Single edits to a minibinder against a recombinase-like domain-containing protein

The target is a recombinase-like domain-containing protein from Hyphomicrobiales.

Target sequence: MSYSYPYLSPHQSRRHEPTQWQIELASAIESIFAKGAQTLDELVDGLNSSRVRPLDGGPWTADKYTKLMRELDA

Starting binder sequence: SREEERRLQIEFFRLVLGPLADKMHRRFRLAVESGDRREMARIIEFLEKLFAPMEQVMSYLDPEDELYQRIDREHDQLMLIKRELERRLAQ

Folding the sequences together gives this model.
Amino acid sequence: MSYSYPYLSPHQSRRHEPTQWQIELASAIESIFAKGAQTLDELVDGLNSSRVRPLDGGPWTADKYTKLMRELDA
Amino acid sequence: SREEERRLQIEFFRLVLGPLADKMHRRFRLAVESGDRREMARIIEFLEKLFAPMEQVMSYLDPEDELYQRIDREHDQLMLIKRELERRLAQ
């Protein structure tokens, strides 16, 4: 059955399929939130405990994550 | 302090709301397409955990604040997802 709900608007960024890296990042964020993270520092700690890494390498920092999220919103 | 704690919570949500919402929309689509009822239930459980802090952060913000309006819109969309999953699980 097709689903044609308002949340799947074809002109929104959500209509574009995410890369595998984006899927893994979102899964890590979901897991970290589910475990009770409430701050950016806790998120960054959780991301550095996961297998997902920034595309340019190295550990996650608050600045790298913030910059990434601002670029994705642009 | 209490004001600092609120500010940190607001900034946290500003940075995670997008990814979390996108993930829930994707999980919803895939669960419906596959008919995976256990996944539908897991999505509902996660959404129930997400709504309380969304509402709490909104209570800290002026209703004219861009973040307030963004959280409010996403809350409505995620509530529609939850209602649809509940409807499907009742069948």

All structures, and all judgments of whether an edit strengthens, weakens or preserves binding, are computed rather than measured.

Mutant 1. Relative to the starting design, Glu5 to Arg in the binder's first helix is predicted to strongly disfavor complex formation. Glu5 makes no lasting contact with the target, and the mutant cannot be placed reliably against it. The edit reverses a charge, but the contacts do not explain the loss.

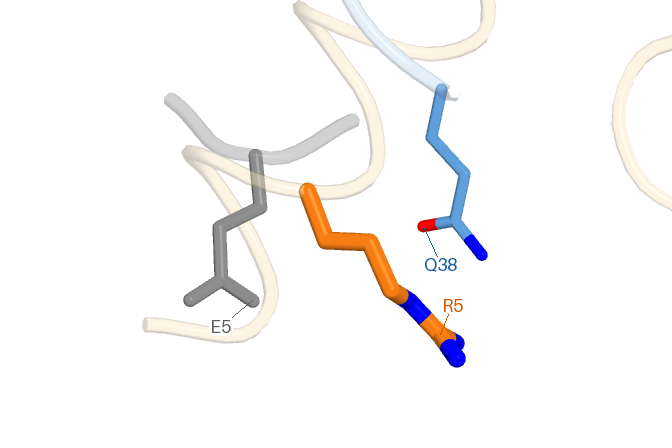
Glu5 to Arg near target Gln38, overlaid on the earlier pose, with the old side chain in gray, the new one in orange and the target in blue. Each close-up shows one of several predicted models, with close polar atoms joined by dashes; a bond that most other predictions lack is treated as absent in the text.

Mutant 2. With Phe46 to Leu in its second helix, the binder is expected to bind far more loosely than the starting design. Phe46 rests against target Glu30, Phe33 and Ala34, whereas the mutant has no dependable binding mode. Leucine is also hydrophobic, so the size and flat face of the ring may be what this site needs.

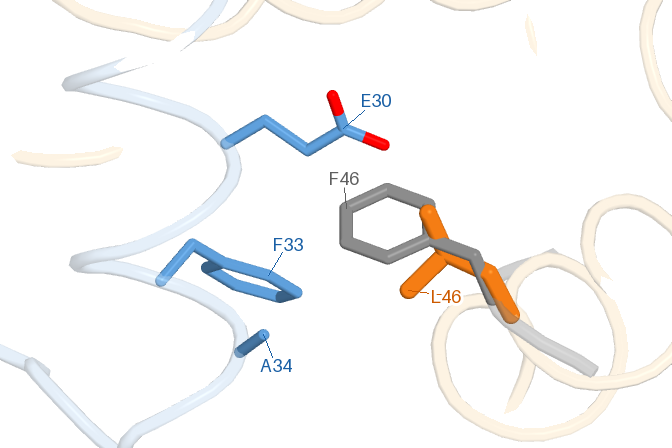
Phe46 to Leu, overlaid on the earlier pose, with target Glu30, Phe33 and Ala34.

Mutant 3. In silico, Glu84 to Met in the binder's third helix looks like a major downgrade. Glu84 has no persistent partner on the target, and the mutant's placement is uncertain. A charged side chain becomes a nonpolar one, but no lost contact accounts for the result.

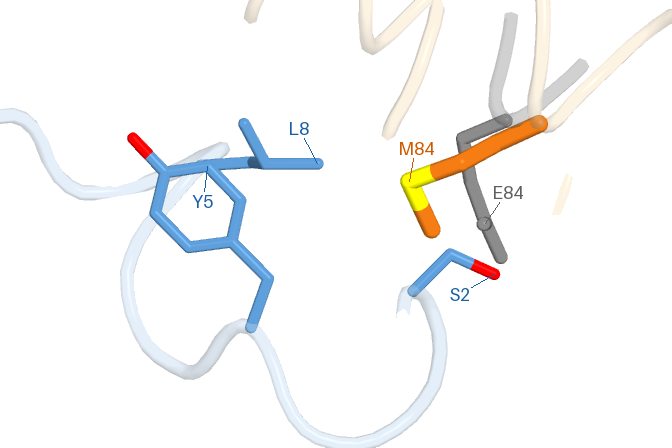
Glu84 to Met with target Ser2, Tyr5 and Leu8.

Mutant 4. Phe12 to Asn in the binder's first helix probably impairs binding severely, according to the prediction. Phe12 lies against target Phe33 and the following loop of Ala37, Gln38 and Thr39. No reliable complex emerges with asparagine, which is likely too small and polar to cover that surface.

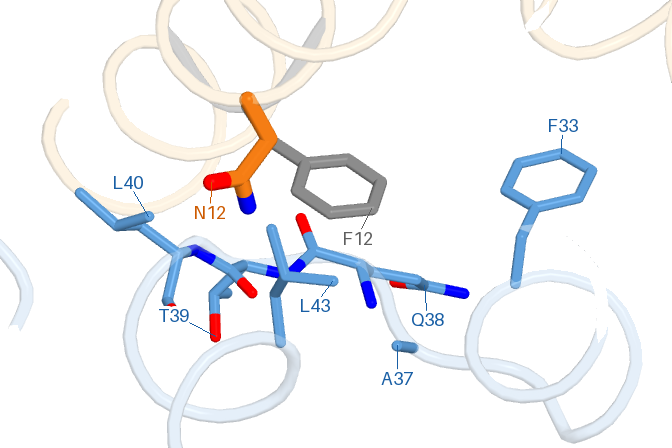
Phe12 to Asn, overlaid on the earlier pose, with target Phe33, Ala37, Gln38, Thr39, Leu40 and Leu43.

Mutant 5. For Leu20 to Phe in the binder's first helix, the computed verdict is very unfavorable. Leu20 fits against Ile29, Glu30 and Phe33 on a target helix, and the mutant finds no convincing fit. Greater hydrophobic bulk does not help here, perhaps because a rigid ring cannot match the shape that leucine fills.

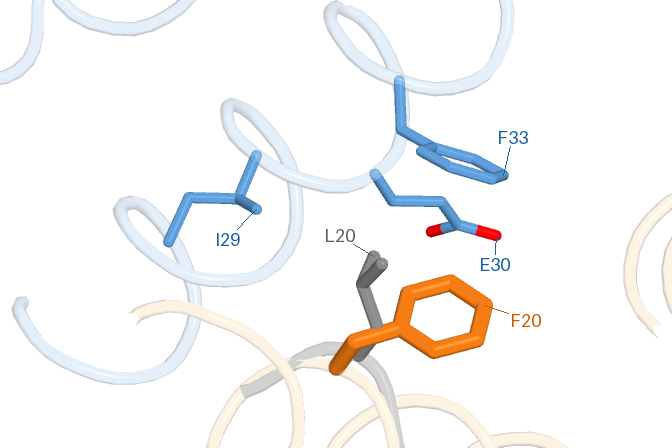
Leu20 to Phe, overlaid on the earlier pose, with target Ile29, Glu30 and Phe33.

Mutant 6. Compared with the starting design, still the best design so far, Arg88 to Trp seems to greatly disfavor the modelled complex. Arg88, in the binder's third helix, only grazes target Met1, and with tryptophan the binding mode is unresolved. So faint a contact does little to explain the drop.

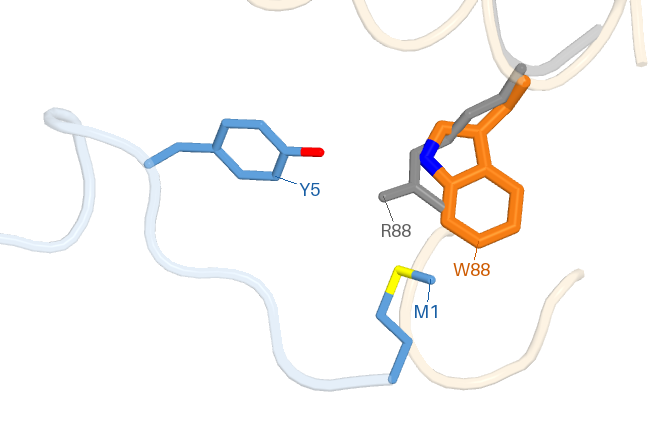
Arg88 to Trp, overlaid on the earlier pose, with target Met1 and Tyr5.

Mutant 7. Glu33 to Asp in the binder's first helix gives a much looser predicted binder than the best design so far. Neither side chain keeps in touch with the target, yet the binder shifts position. Aspartate retains the charge but suits helices less well, so the effect may act indirectly through the fold.

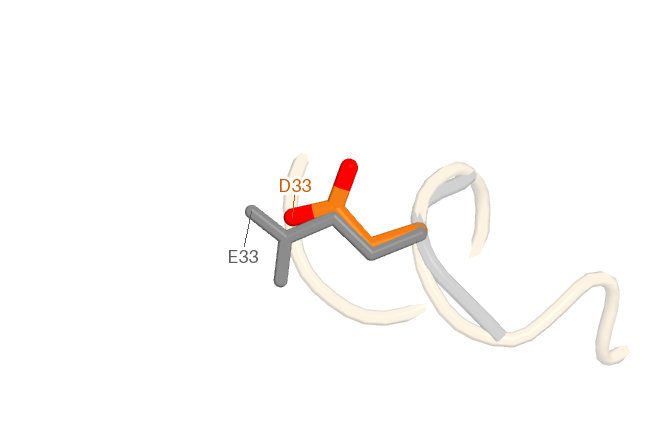
Glu33 to Asp, with the old binder overlaid on the new pose and no target residue near enough to draw.

Mutant 8. Pro53 to Leu in the binder's second helix looks like a large step down in computed binding. Pro53 brushes target Phe33, and the mutant has no well-defined position on the target. Proline often bends a helix, so replacing it may disturb the way neighboring binder residues meet Phe33.

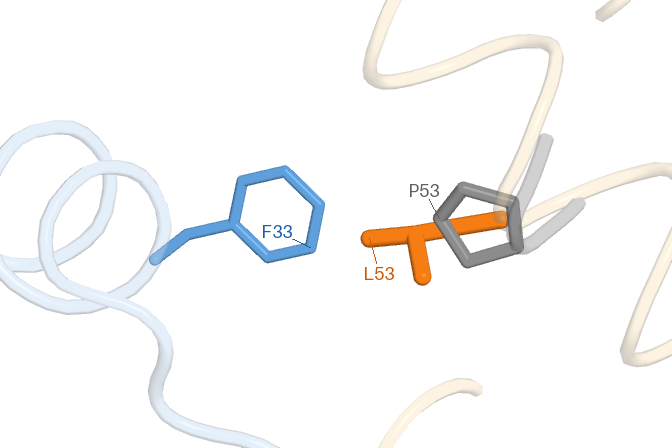
Pro53 to Leu, overlaid on the earlier pose, with target Phe33.

Mutant 9. His25 to Arg in the binder's first helix is predicted to improve binding. Neither histidine nor arginine holds a consistent target contact in this comparison, so the interface offers no direct explanation. The edit is kept, and this mutant becomes the best design so far.

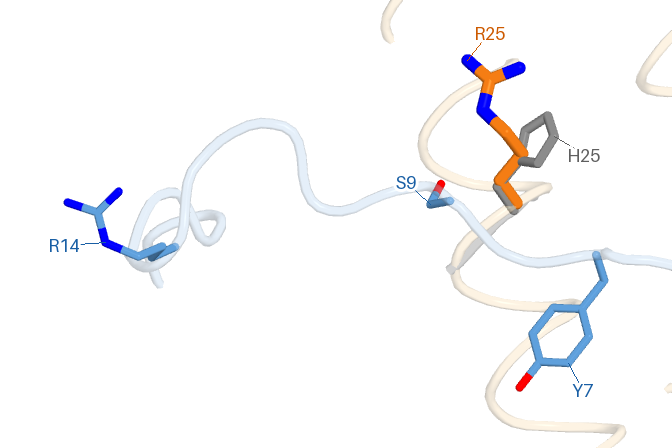
His25 to Arg with target Tyr7, Ser9 and Arg14.

Mutant 10. For Phe12 to Ser, made in the Arg25 binder, the predicted verdict is strongly unfavorable. Phe12 here reaches target Leu43 as well as Phe33, Ala37, Gln38 and Thr39, while serine leaves the complex poorly defined. Together with the asparagine result, this suggests that the site needs a large nonpolar side chain.

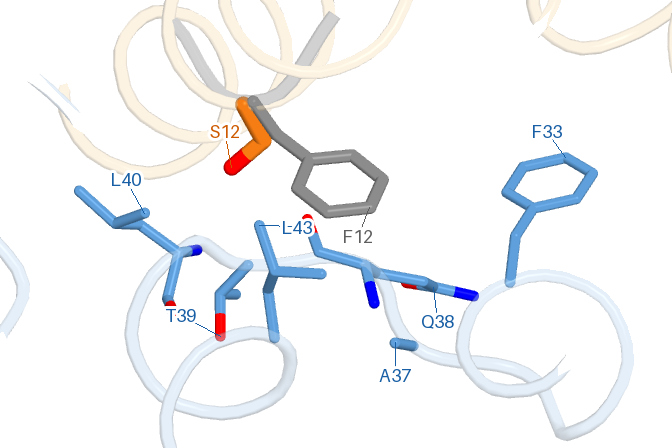
Phe12 to Ser, overlaid on the earlier pose, with target Phe33, Ala37, Gln38, Thr39, Leu40 and Leu43.

Mutant 11. Relative to the best design so far, Leu20 to Gln in the binder is expected to sharply disfavor complex formation. The fit of leucine against target Ile29, Glu30 and Phe33 gives way to an uncertain arrangement. Since both a polar amide and a larger ring fare badly, the position appears to require leucine's shape as well as its nonpolar character.

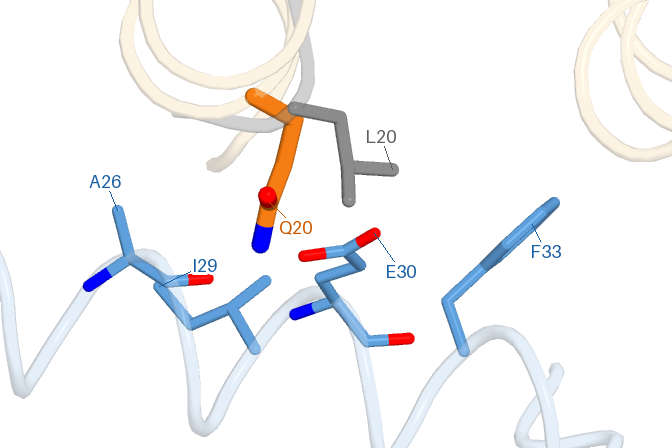
Leu20 to Gln, overlaid on the earlier pose, with target Ala26, Ile29, Glu30 and Phe33.

Mutant 12. With Leu8 to Glu in its first helix, the binder is modelled as binding more tightly than the best design so far. Leu8 has no regular target contact, and Glu8 just reaches Thr39 in the target loop. A charged group may suit this edge of the interface better than a hydrophobic one, although the new contact is too slight to establish a cause. Glu8 is carried forward with Arg25.

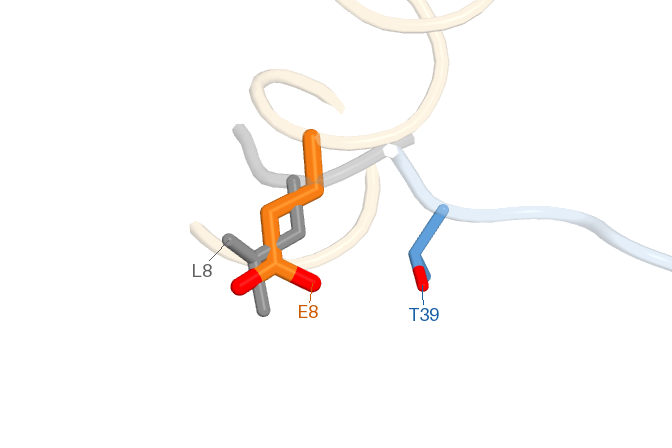
Leu8 to Glu with target Thr39.

Mutant 13. In silico, Leu15 to Ile in the binder's first helix looks like a steep downgrade. Leu15 nestles among target Leu40, Tyr65, Thr66 and Met69 and makes a backbone hydrogen bond to Tyr65. Isoleucine keeps that bond and the packing with Leu40 and Tyr65, but loses Thr66 and Met69. It branches closer to the backbone, which probably keeps it from filling the same space.

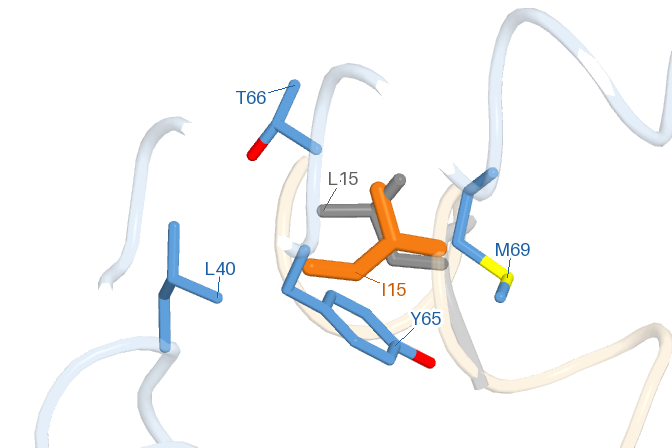
Leu15 to Ile with target Leu40, Tyr65, Thr66 and Met69.

Mutant 14. Phe46 to Asn in the binder probably weakens binding, as modelled. The ring's packing against target Glu30 and Phe33 is replaced by a hydrogen bond to Glu30, and binder Arg29 gains a salt bridge with target Glu17. These polar gains apparently fail to compensate, which agrees with the leucine result in pointing to a preference for the aromatic ring.

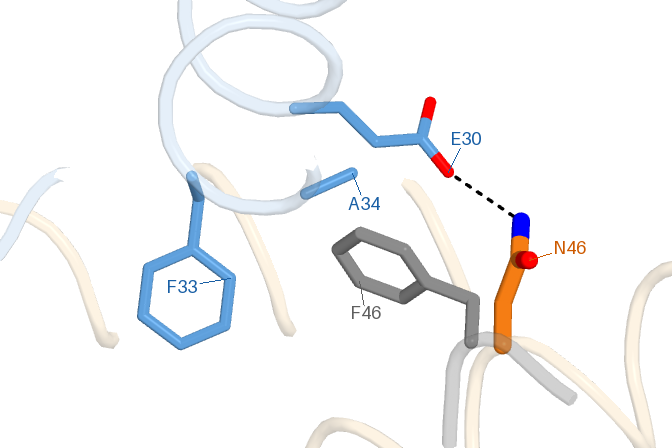
Phe46 to Asn with target Glu30, Phe33 and Ala34.

Mutant 15. For Lys23 to Asn in the binder's first helix, the computed verdict is favorable. Lys23 touches target Ala26, hydrogen bonds to Ser27 and forms a salt bridge with Glu30. Asn23 gives up the Ser27 bond and the salt bridge, but sits against both Ala26 and Glu30 and hydrogen bonds to the latter. The short amide may fit more snugly, while binder Arg27 still pairs with the charge of Glu30. Asn23 joins Glu8 and Arg25 in the best design so far.

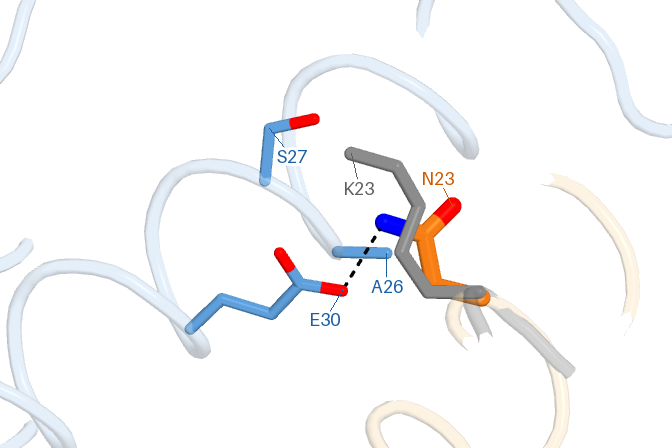
Lys23 to Asn with target Ala26, Ser27 and Glu30.

Mutant 16. Relative to the best design so far, Arg27 to Gly in the binder's first helix seems to leave predicted complex formation about the same. The salt bridge from Arg27 to target Glu30 disappears, as does the packing of binder Asn23 against Glu30 and of binder Pro53 against target Phe33. However, binder Arg42 now pairs with Glu30 and binder Phe12 reaches target Leu40, which may offset the losses. The edit is not kept.

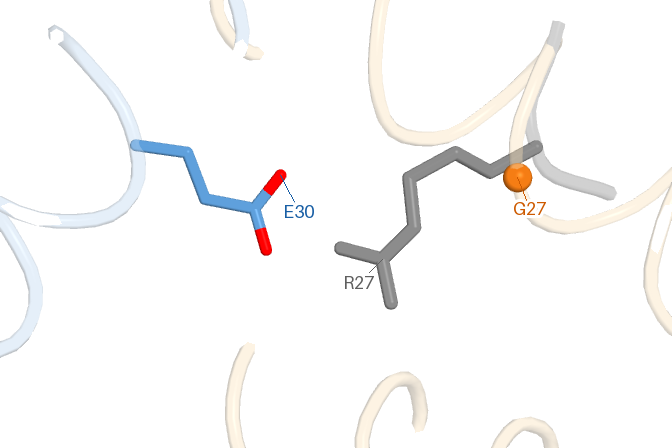
Arg27 to Gly with target Glu30.

Mutant 17. With Glu64 to Gly, the binder is expected to bind about as tightly as the best design so far. The position lies in a binder loop, where glycine is usually easy to accommodate, and neither residue engages the target. Glu64 is retained.

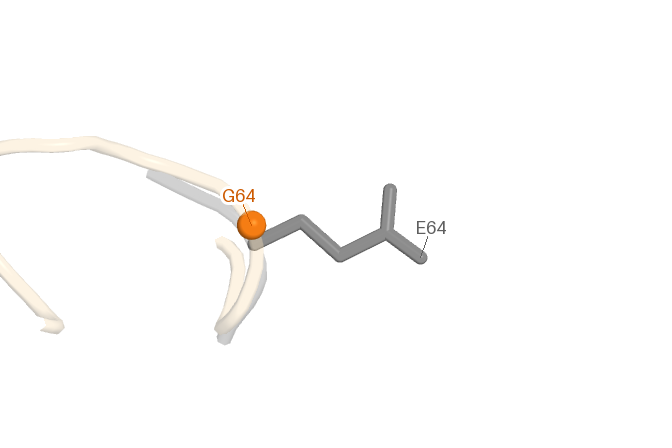
Glu64 to Gly, with no target residue near enough to draw.

The best design overall is mutant 15, which combines Leu8 to Glu, Lys23 to Asn and His25 to Arg. It is predicted to bind far better than the starting design, and its interface is modelled with confidence. In this complex binder Arg25 lies against target Tyr7, a contact not evident when the edit was introduced.

Final binder sequence: SREEERREQIEFFRLVLGPLADNMRRRFRLAVESGDRREMARIIEFLEKLFAPMEQVMSYLDPEDELYQRIDREHDQLMLIKRELERRLAQ

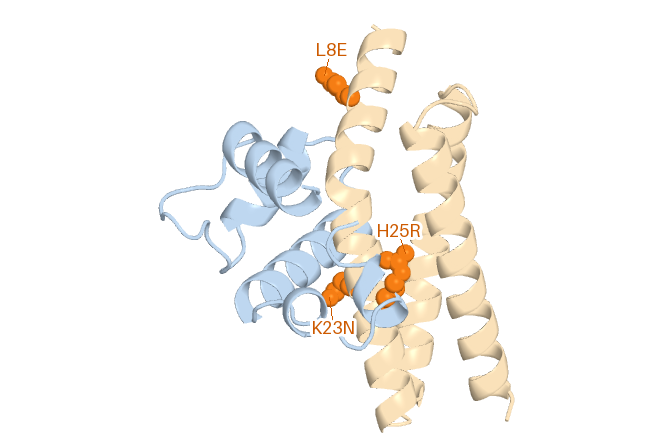
The whole final complex, with the target in pale blue, the binder in pale orange and the side chains that differ from the start as orange spheres.

The predictions favor a binder that covers the target's nonpolar surface around Ile29, Phe33, Leu40 and Met69 with closely fitting side chains. They favor phenylalanine at binder position 12, against target Phe33 and the adjoining loop, and at 46, against target Glu30, Phe33 and Ala34. Leucine is preferred at 15, beside target Leu40, Tyr65, Thr66 and Met69, and at 20, beside target Ile29, Glu30 and Phe33. Binder Phe13, Val16, Pro19 and Leu50 complete this surface, and binder Arg70 pairs with target Asp73, but these positions were not varied.

Around that core, the predictions favor polar binder residues: glutamate at 8, arginine at 25 and asparagine at 23, which hydrogen bonds to target Glu30. The salt bridge from binder Arg27 to Glu30 appears replaceable, at least when another arginine can take over. The predictions argue against small or polar residues in the core, against even conservative hydrophobic swaps there, and against leucine in place of binder Pro53. They also warn against assuming that a position with little target contact is free to change, since the edits at binder positions 5, 33, 84 and 88 all greatly reduce predicted binding.